# Nanobody replacements against ribonuclease P protein

The target is the ribonuclease P protein component from Candidatus Uhrbacteria.

Target sequence: MRVSFLYYRVMLPYDYRLKKETDIKKLFSKGKGVFDTKVGTKIRKNGLGQTRFVIVVGVKVHKRAFRRNRIRRRVRAILEEHLSHIAPDYDVAIIARPEALTASYKELEVSVLSALKKVGVLDDVPRL

Starting nanobody, numbered sequentially along the chain: EVQLVESGGGLVQAGGSLRLSCVASGINIDDHRLAWYRQPPGNERDWVATIGRRRTWYADSVKGRFTVSRDNAKNTLYLQMNSLEPEDTATYYCWDNLTRIWGQGTLVTVSS

All structures and binding changes here are computed predictions, not laboratory measurements.

## The CDR2 and CDR3 contacts

The first mutant carries W57M, replacing a CDR2 tryptophan that rests on target A87 and P88. With this replacement, predicted affinity drops sharply, and the starting design remains the reference. No reliable pose emerges. A flexible methionine probably cannot supply the flat surface that an aromatic ring offers a proline.

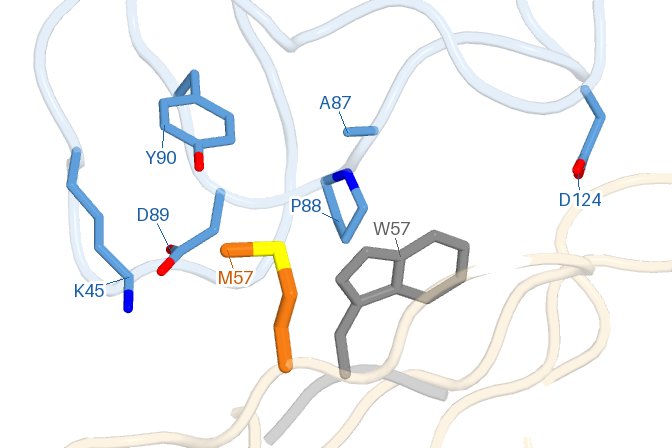
W57M near target A87 and P88, with the old side chain gray, the new one orange and target residues blue. Here and below, any dashes link polar atoms that lie close in one sampled model; the text goes by what most predictions agree on, which may be fewer bonds.

N97Y replaces a CDR3 asparagine that only grazes target Y16. Following N97Y, the binder is predicted to bind more strongly, and this mutant becomes the reference. Y97 hydrogen-bonds to the target's G49 backbone, as does framework Y37, while binder R54 gains packing and a salt bridge with target D124. The longer side chain seems to reach an anchor that steadies the wider interface.

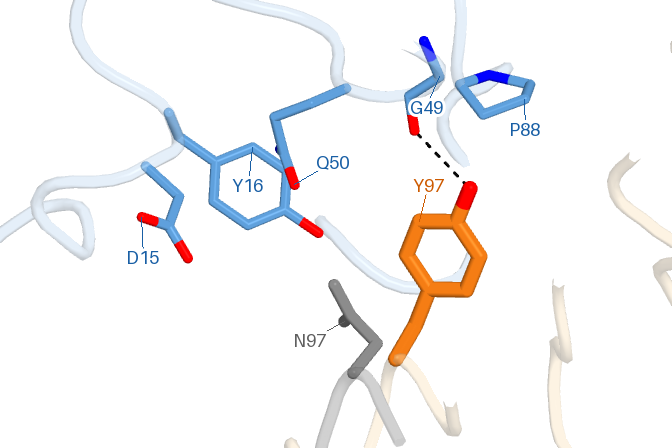
N97Y with target Y16, G49 and P88.

Next, R55Y replaces an arginine lying against target D123, and R100N removes a salt bridge to target D15. The binder with both underperforms the reference in the prediction. In a shifted pose, Y55 lies along target D123 to R127 and hydrogen-bonds to the V125 backbone, while N100 meets target P13. The added packing apparently cannot offset the loss of the R100 and R54 salt bridges and the Y97 hydrogen bond.

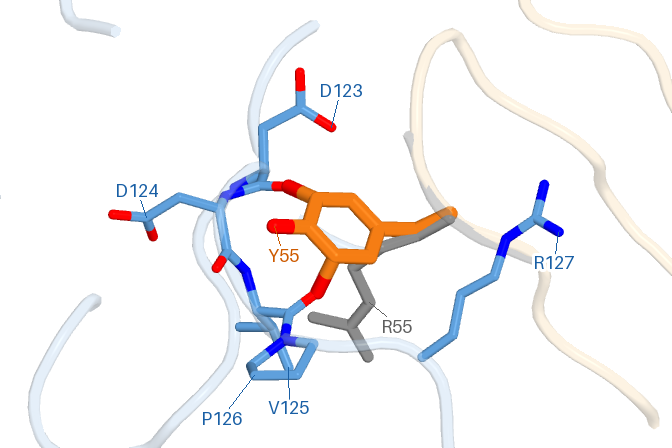
R55Y along target D123 to R127, with the old binder laid onto the new pose.

W57Y changes the ring that now touches target A87, P88 and D123. Under W57Y, modelled binding is essentially unaffected, so the reference keeps tryptophan. Y57 still covers A87 and P88 and hydrogen-bonds to D123, though binder R54 stops packing on target D124. Set beside methionine, this suggests that the position needs an aromatic ring, and that a smaller one suffices.

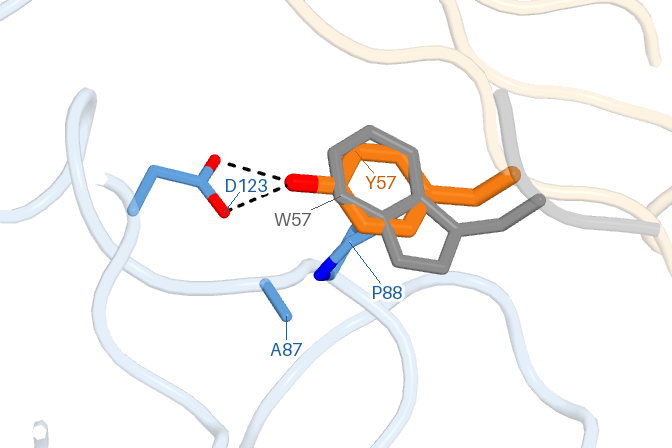
W57Y with target A87, P88 and D123.

## CDR1 and the neighboring loops

R33Q changes a residue hydrogen-bonded to the target's I86 backbone, and L34M changes one with no lasting target contact. This variant is predicted to bind better and becomes the reference. Q33 keeps the hydrogen bond, which evidently needs no charge, and M34 stays clear of the target. Binder R53 and R54 gain backbone hydrogen bonds to target D123, and R53 forms a salt bridge with D124. CDR2 may be seating better, but neither replacement can be credited alone.

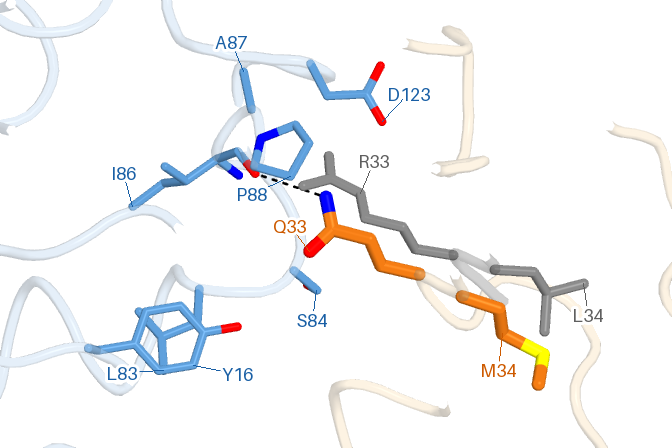
R33Q and L34M, with target I86, A87, P88 and D123.

G52P replaces a glycine that brushes target D123, while R100A removes the arginine that packs on target P13 and D15 and pairs with the latter's charge. Predicted affinity for this variant falls steeply. It has no dependable pose. Proline may distort CDR2 and alanine cannot form a salt bridge, so either could be responsible.

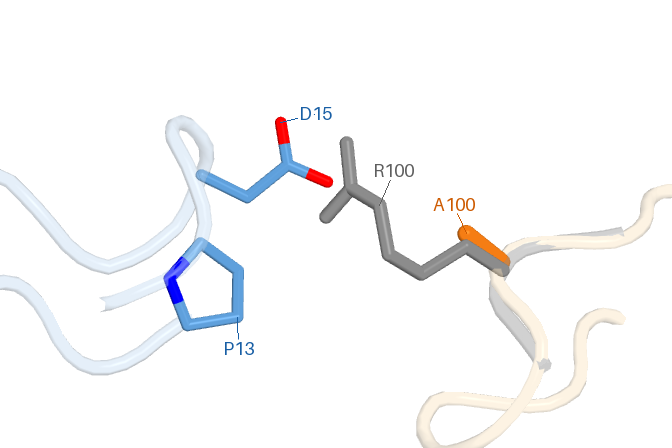
R100A near target P13 and D15, with the variant laid onto the earlier pose.

Y97Q replaces the tyrosine that bonds to the target's G49 backbone and leans on P88. In the event of Y97Q, affinity is expected to decrease. The binder shifts and Q97 hydrogen-bonds to target Y16. Binder Y37 loses its hold on the target's L48 and G49 backbone, and R100 loses its salt bridge, suggesting that Y97 helps position its neighbors.

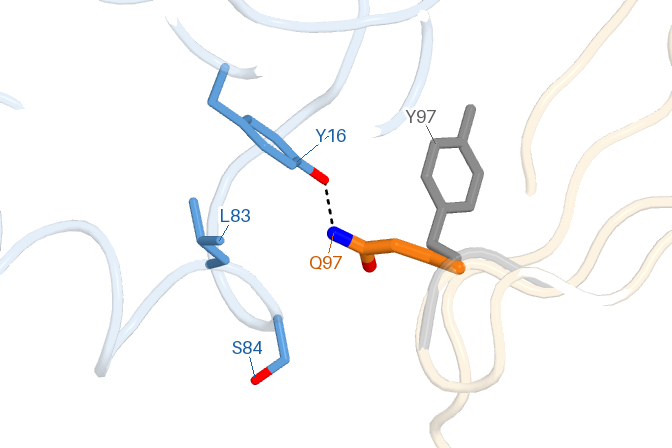
Y97Q with target Y16, L83 and S84, with the old binder laid onto the new pose.

R53E reverses the charge of a residue that packs on target H85, bonds through its backbone to D123 and pairs with D124. R100G accompanies it, removing the side chain at target P13 and D15. Following these replacements, the binder is predicted to bind far more weakly. The pose moves, leaving E53 skimming target D124, P126 and R127, and G100 skimming M11. Repulsion from the target's aspartates and the loss of salt bridges are plausible causes.

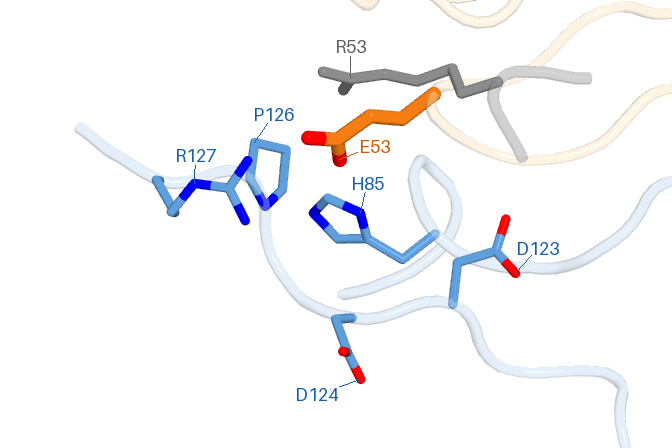
R53E with target H85, D123, D124, P126 and R127.

## Around the target's G49 and P88

T50I replaces a threonine that sits on target P88, and Y97F removes the hydroxyl from the tyrosine bonded to the target's G49 backbone. The binder with this pair roughly matches the reference in predicted binding and is not carried forward. Its pose is different: I50 touches target S84 and P126, while F97 lies on L83 and S84 and makes a backbone hydrogen bond to Y16. The tie may reflect another way of docking, so it does not show that the hydroxyl is dispensable in the reference pose.

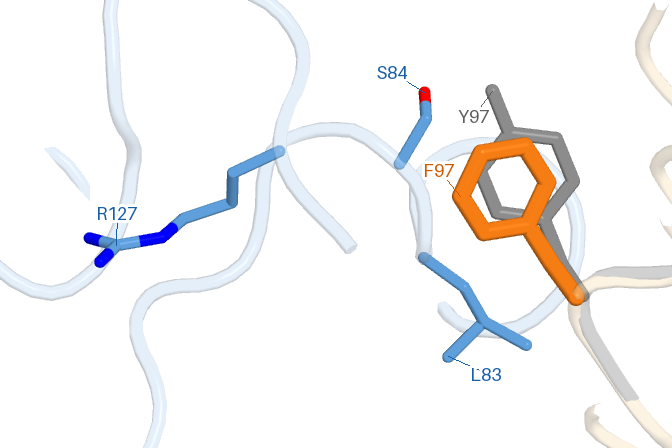
Y97F with target L83, S84 and R127, with the old binder laid onto the new pose.

Y97L and R100G replace the residues anchored at target G49 and D15, respectively. Under these replacements, modelled binding is worse. The binder slides, L97 settles on target L83 and S84, and G100 hardly reaches M11. Binder W95 finds target P13, but Y37 loses its hydrogen bonds. The new nonpolar contacts seem a poor exchange for the polar anchors.

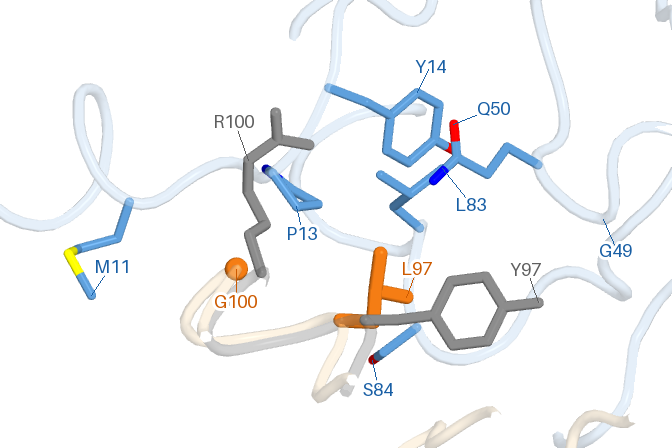
Y97L and R100G, with target M11, P13, G49, L83 and S84.

Y97D puts a short acidic side chain in place of the ring at target G49 and P88. This variant is predicted to bind much worse. In a displaced pose, D97 only grazes target Y14, L83 and S84, and binder R100 loses its salt bridge. Aspartate lacks tyrosine's reach and cannot ordinarily donate a hydrogen bond, and its charge may be costly to bury.

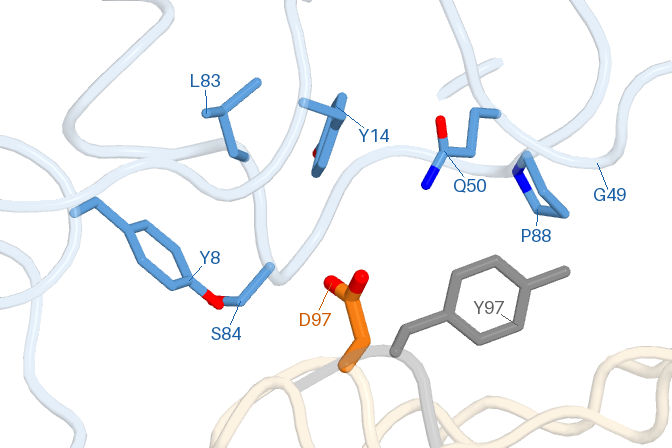
Y97D with target Y14, G49, L83, S84 and P88.

T50L alters the contact with target P88, while R53S shortens the arginine at target H85, D123 and D124. Predicted affinity for this variant goes far down. The model settles on no convincing pose. Losing the D124 salt bridge may matter, as may crowding by leucine, but the pair does not separate them.

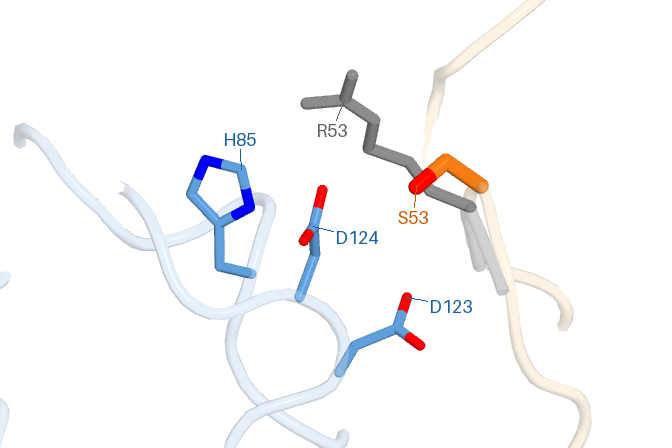
R53S near target H85, D123 and D124, with the variant laid onto the earlier pose.

Q33L replaces the hydrogen-bond partner of the target's I86 backbone, and W57V replaces the ring over A87, P88 and D123. With both, affinity will probably decrease greatly. Again no trustworthy pose appears. Leucine's side chain cannot hydrogen-bond, and valine, like methionine earlier, offers no aromatic face.

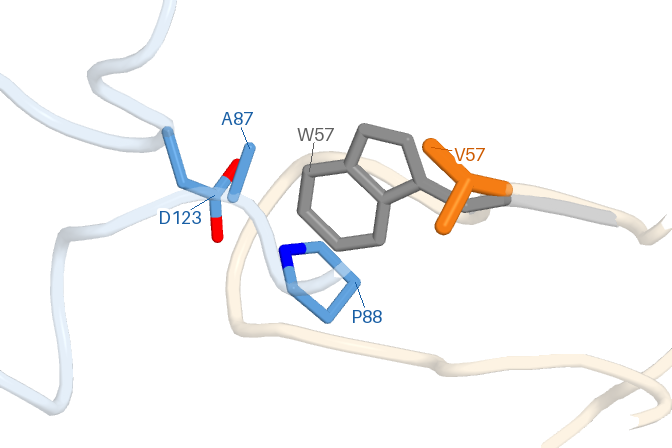
W57V near target A87, P88 and D123, with the variant laid onto the earlier pose.

## CDR3 and the target's acidic loops

T99S trims a CDR3 residue with no persistent target contact. Following T99S, the binder is predicted to bind about as strongly as before, and the reference stands. S99 also stays off the target, which probably explains the tolerance, although binder R54 loses its backbone hydrogen bond to target D123.

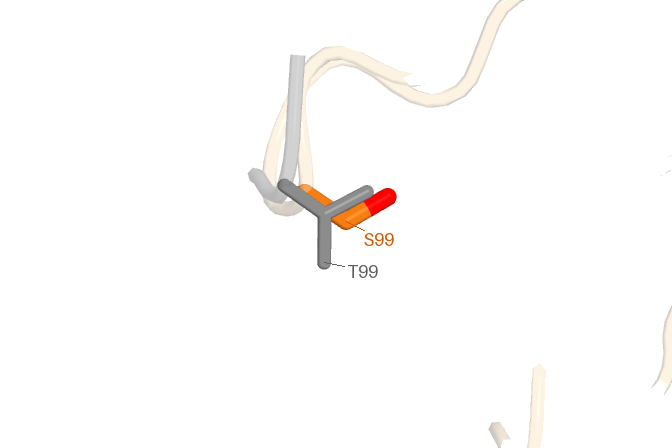
T99S, with no target residue close enough to be drawn.

R54D replaces an arginine that engages target D123 and pairs with D124, and R100L replaces the one paired with target D15. This binder falls far short of the reference in the prediction. It shifts so that D54 has no stable contact and L100 lies on target Y7 and Y8. Binder Q33, R53 and R55 all lose hydrogen bonds. Removing positive charge opposite both acidic patches probably unseats it.

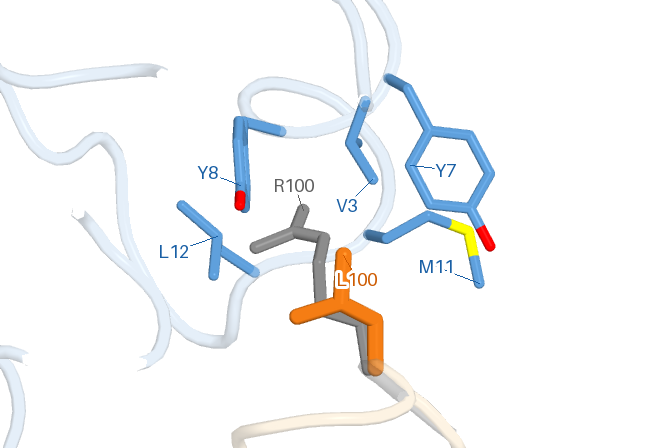
R100L with target Y7, Y8, M11 and L12, with the old binder laid onto the new pose.

G52L adds bulk to the glycine beside target D123, and Y97V shrinks the residue at target G49 and P88. Under this pair, predicted binding is worse. L52 packs on target H85 and D123 in a shifted pose, but V97 merely brushes Y16 and binder Y37 loses its hydrogen bonds. This resembles other mutants lacking Y97, leaving the effect of leucine unclear.

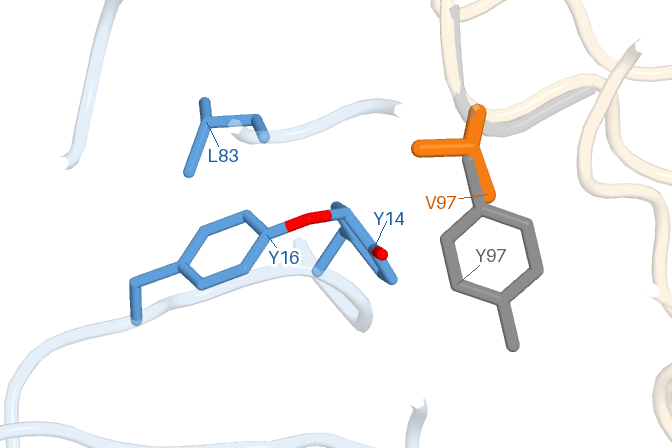
Y97V with target Y14, Y16 and L83, with the old binder laid onto the new pose.

Y97Q returns alongside R100G, changing the contacts with target G49, P88, P13 and D15. The variant is predicted to bind far worse. The pose moves, Q97 bonds to the target's L83 backbone, and G100 makes no steady contact. Y97Q alone costs less, so the arginine appears to contribute in its own right.

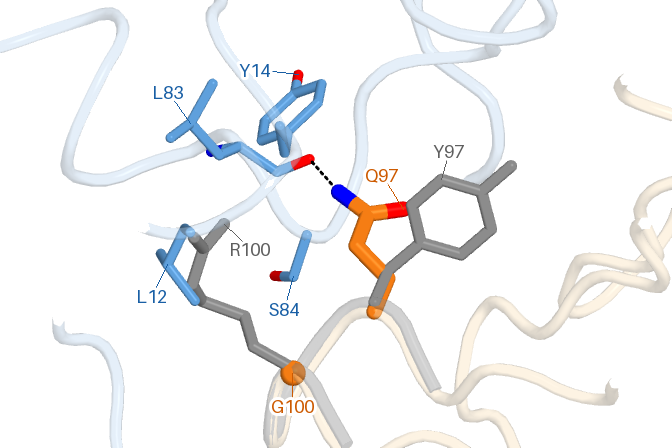
Y97Q and R100G with target L12, Y14, L83 and S84, with the old binder laid onto the new pose.

Y97Q is then paired with R100M, replacing the same G49 and D15 partners but keeping a long side chain at binder position 100. Predicted affinity again drops sharply. Q97 bonds to the target's L83 backbone, and M100 packs on Y7 and L12 as the binder shifts. Length without charge does not seem to substitute for arginine.

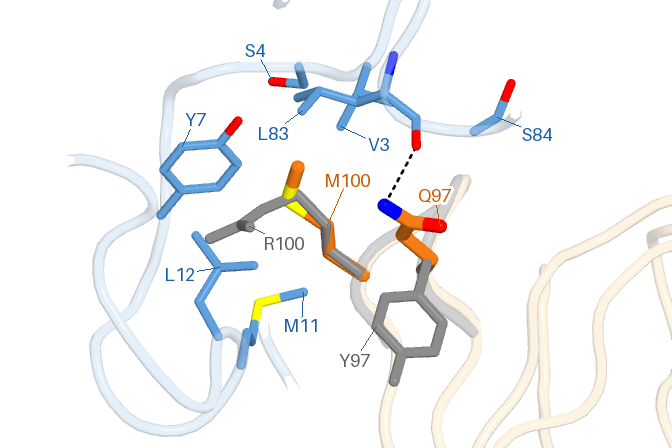
R100M and Y97Q with target Y7, L12, L83 and S84, with the old binder laid onto the new pose.

R55H replaces an arginine that packs on target D123 and bonds to it through its backbone, while W57Y changes the ring over target A87, P88 and D123. With these replacements, affinity is expected to increase, and the mutant becomes the reference. H55 keeps the old contacts and adds a hydrogen bond to the D123 backbone. Y57 keeps its packing and also bonds to D123. Binder R53 gains packing on target S84 and D124, although R54 loses its salt bridge. The closer bonding around D123 may explain the gain. W57Y alone is neutral on an earlier reference, so histidine or the combination may be responsible.

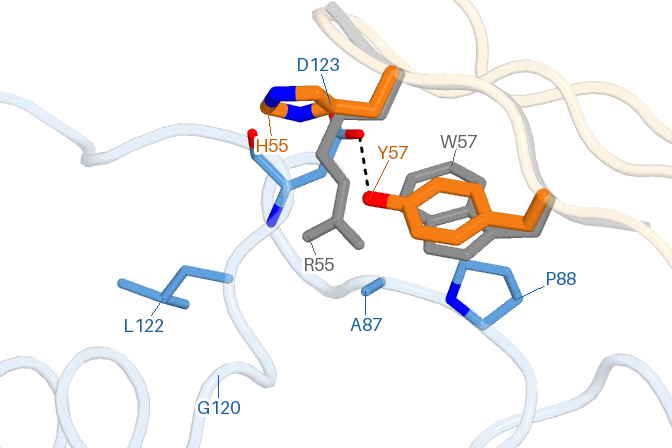
W57Y and R55H with target A87, P88 and D123.

## What the target wants from a binder

The best design carries R33Q, L34M, R55H, W57Y and N97Y. It has a confidently modelled interface and is predicted to bind far better than the start.

Final sequence: EVQLVESGGGLVQAGGSLRLSCVASGINIDDHQMAWYRQPPGNERDWVATIGRRHTYYADSVKGRFTVSRDNAKNTLYLQMNSLEPEDTATYYCWDYLTRIWGQGTLVTVSS

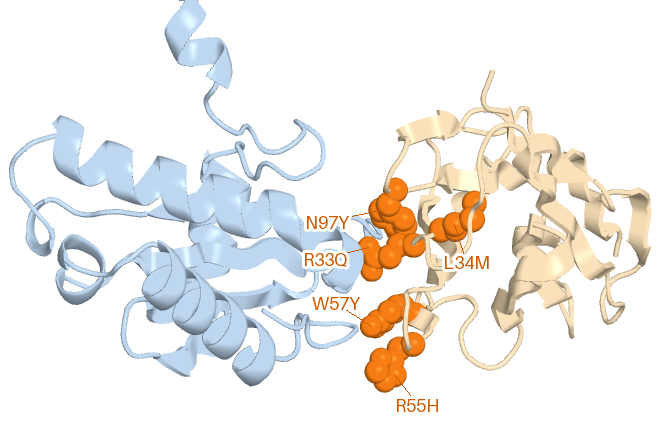
The final complex, with the target pale blue, the binder pale orange and side chains that differ from the start as orange spheres.

The predictions favor tyrosine at binder position 97, joining Y37 on the target's L48 and G49 backbone, and an aromatic ring at 57 over target A87 and P88. They favor arginine at 100 facing target D15, and R53, R54, H55 and Y57 gathered around target D123 and D124. Position 33 suits a hydrogen-bond donor for the target's I86 backbone. Binder W47 packs on target L48, G49 and D89, and T50 on P88.

The predictions argue against nonaromatic residues at 57 or 97, and against mutants that remove R100 or put acids at 53 or 54, though those arginines are only ever changed alongside other residues. New packing generally fails to compensate when the pose shifts and the polar anchors are lost.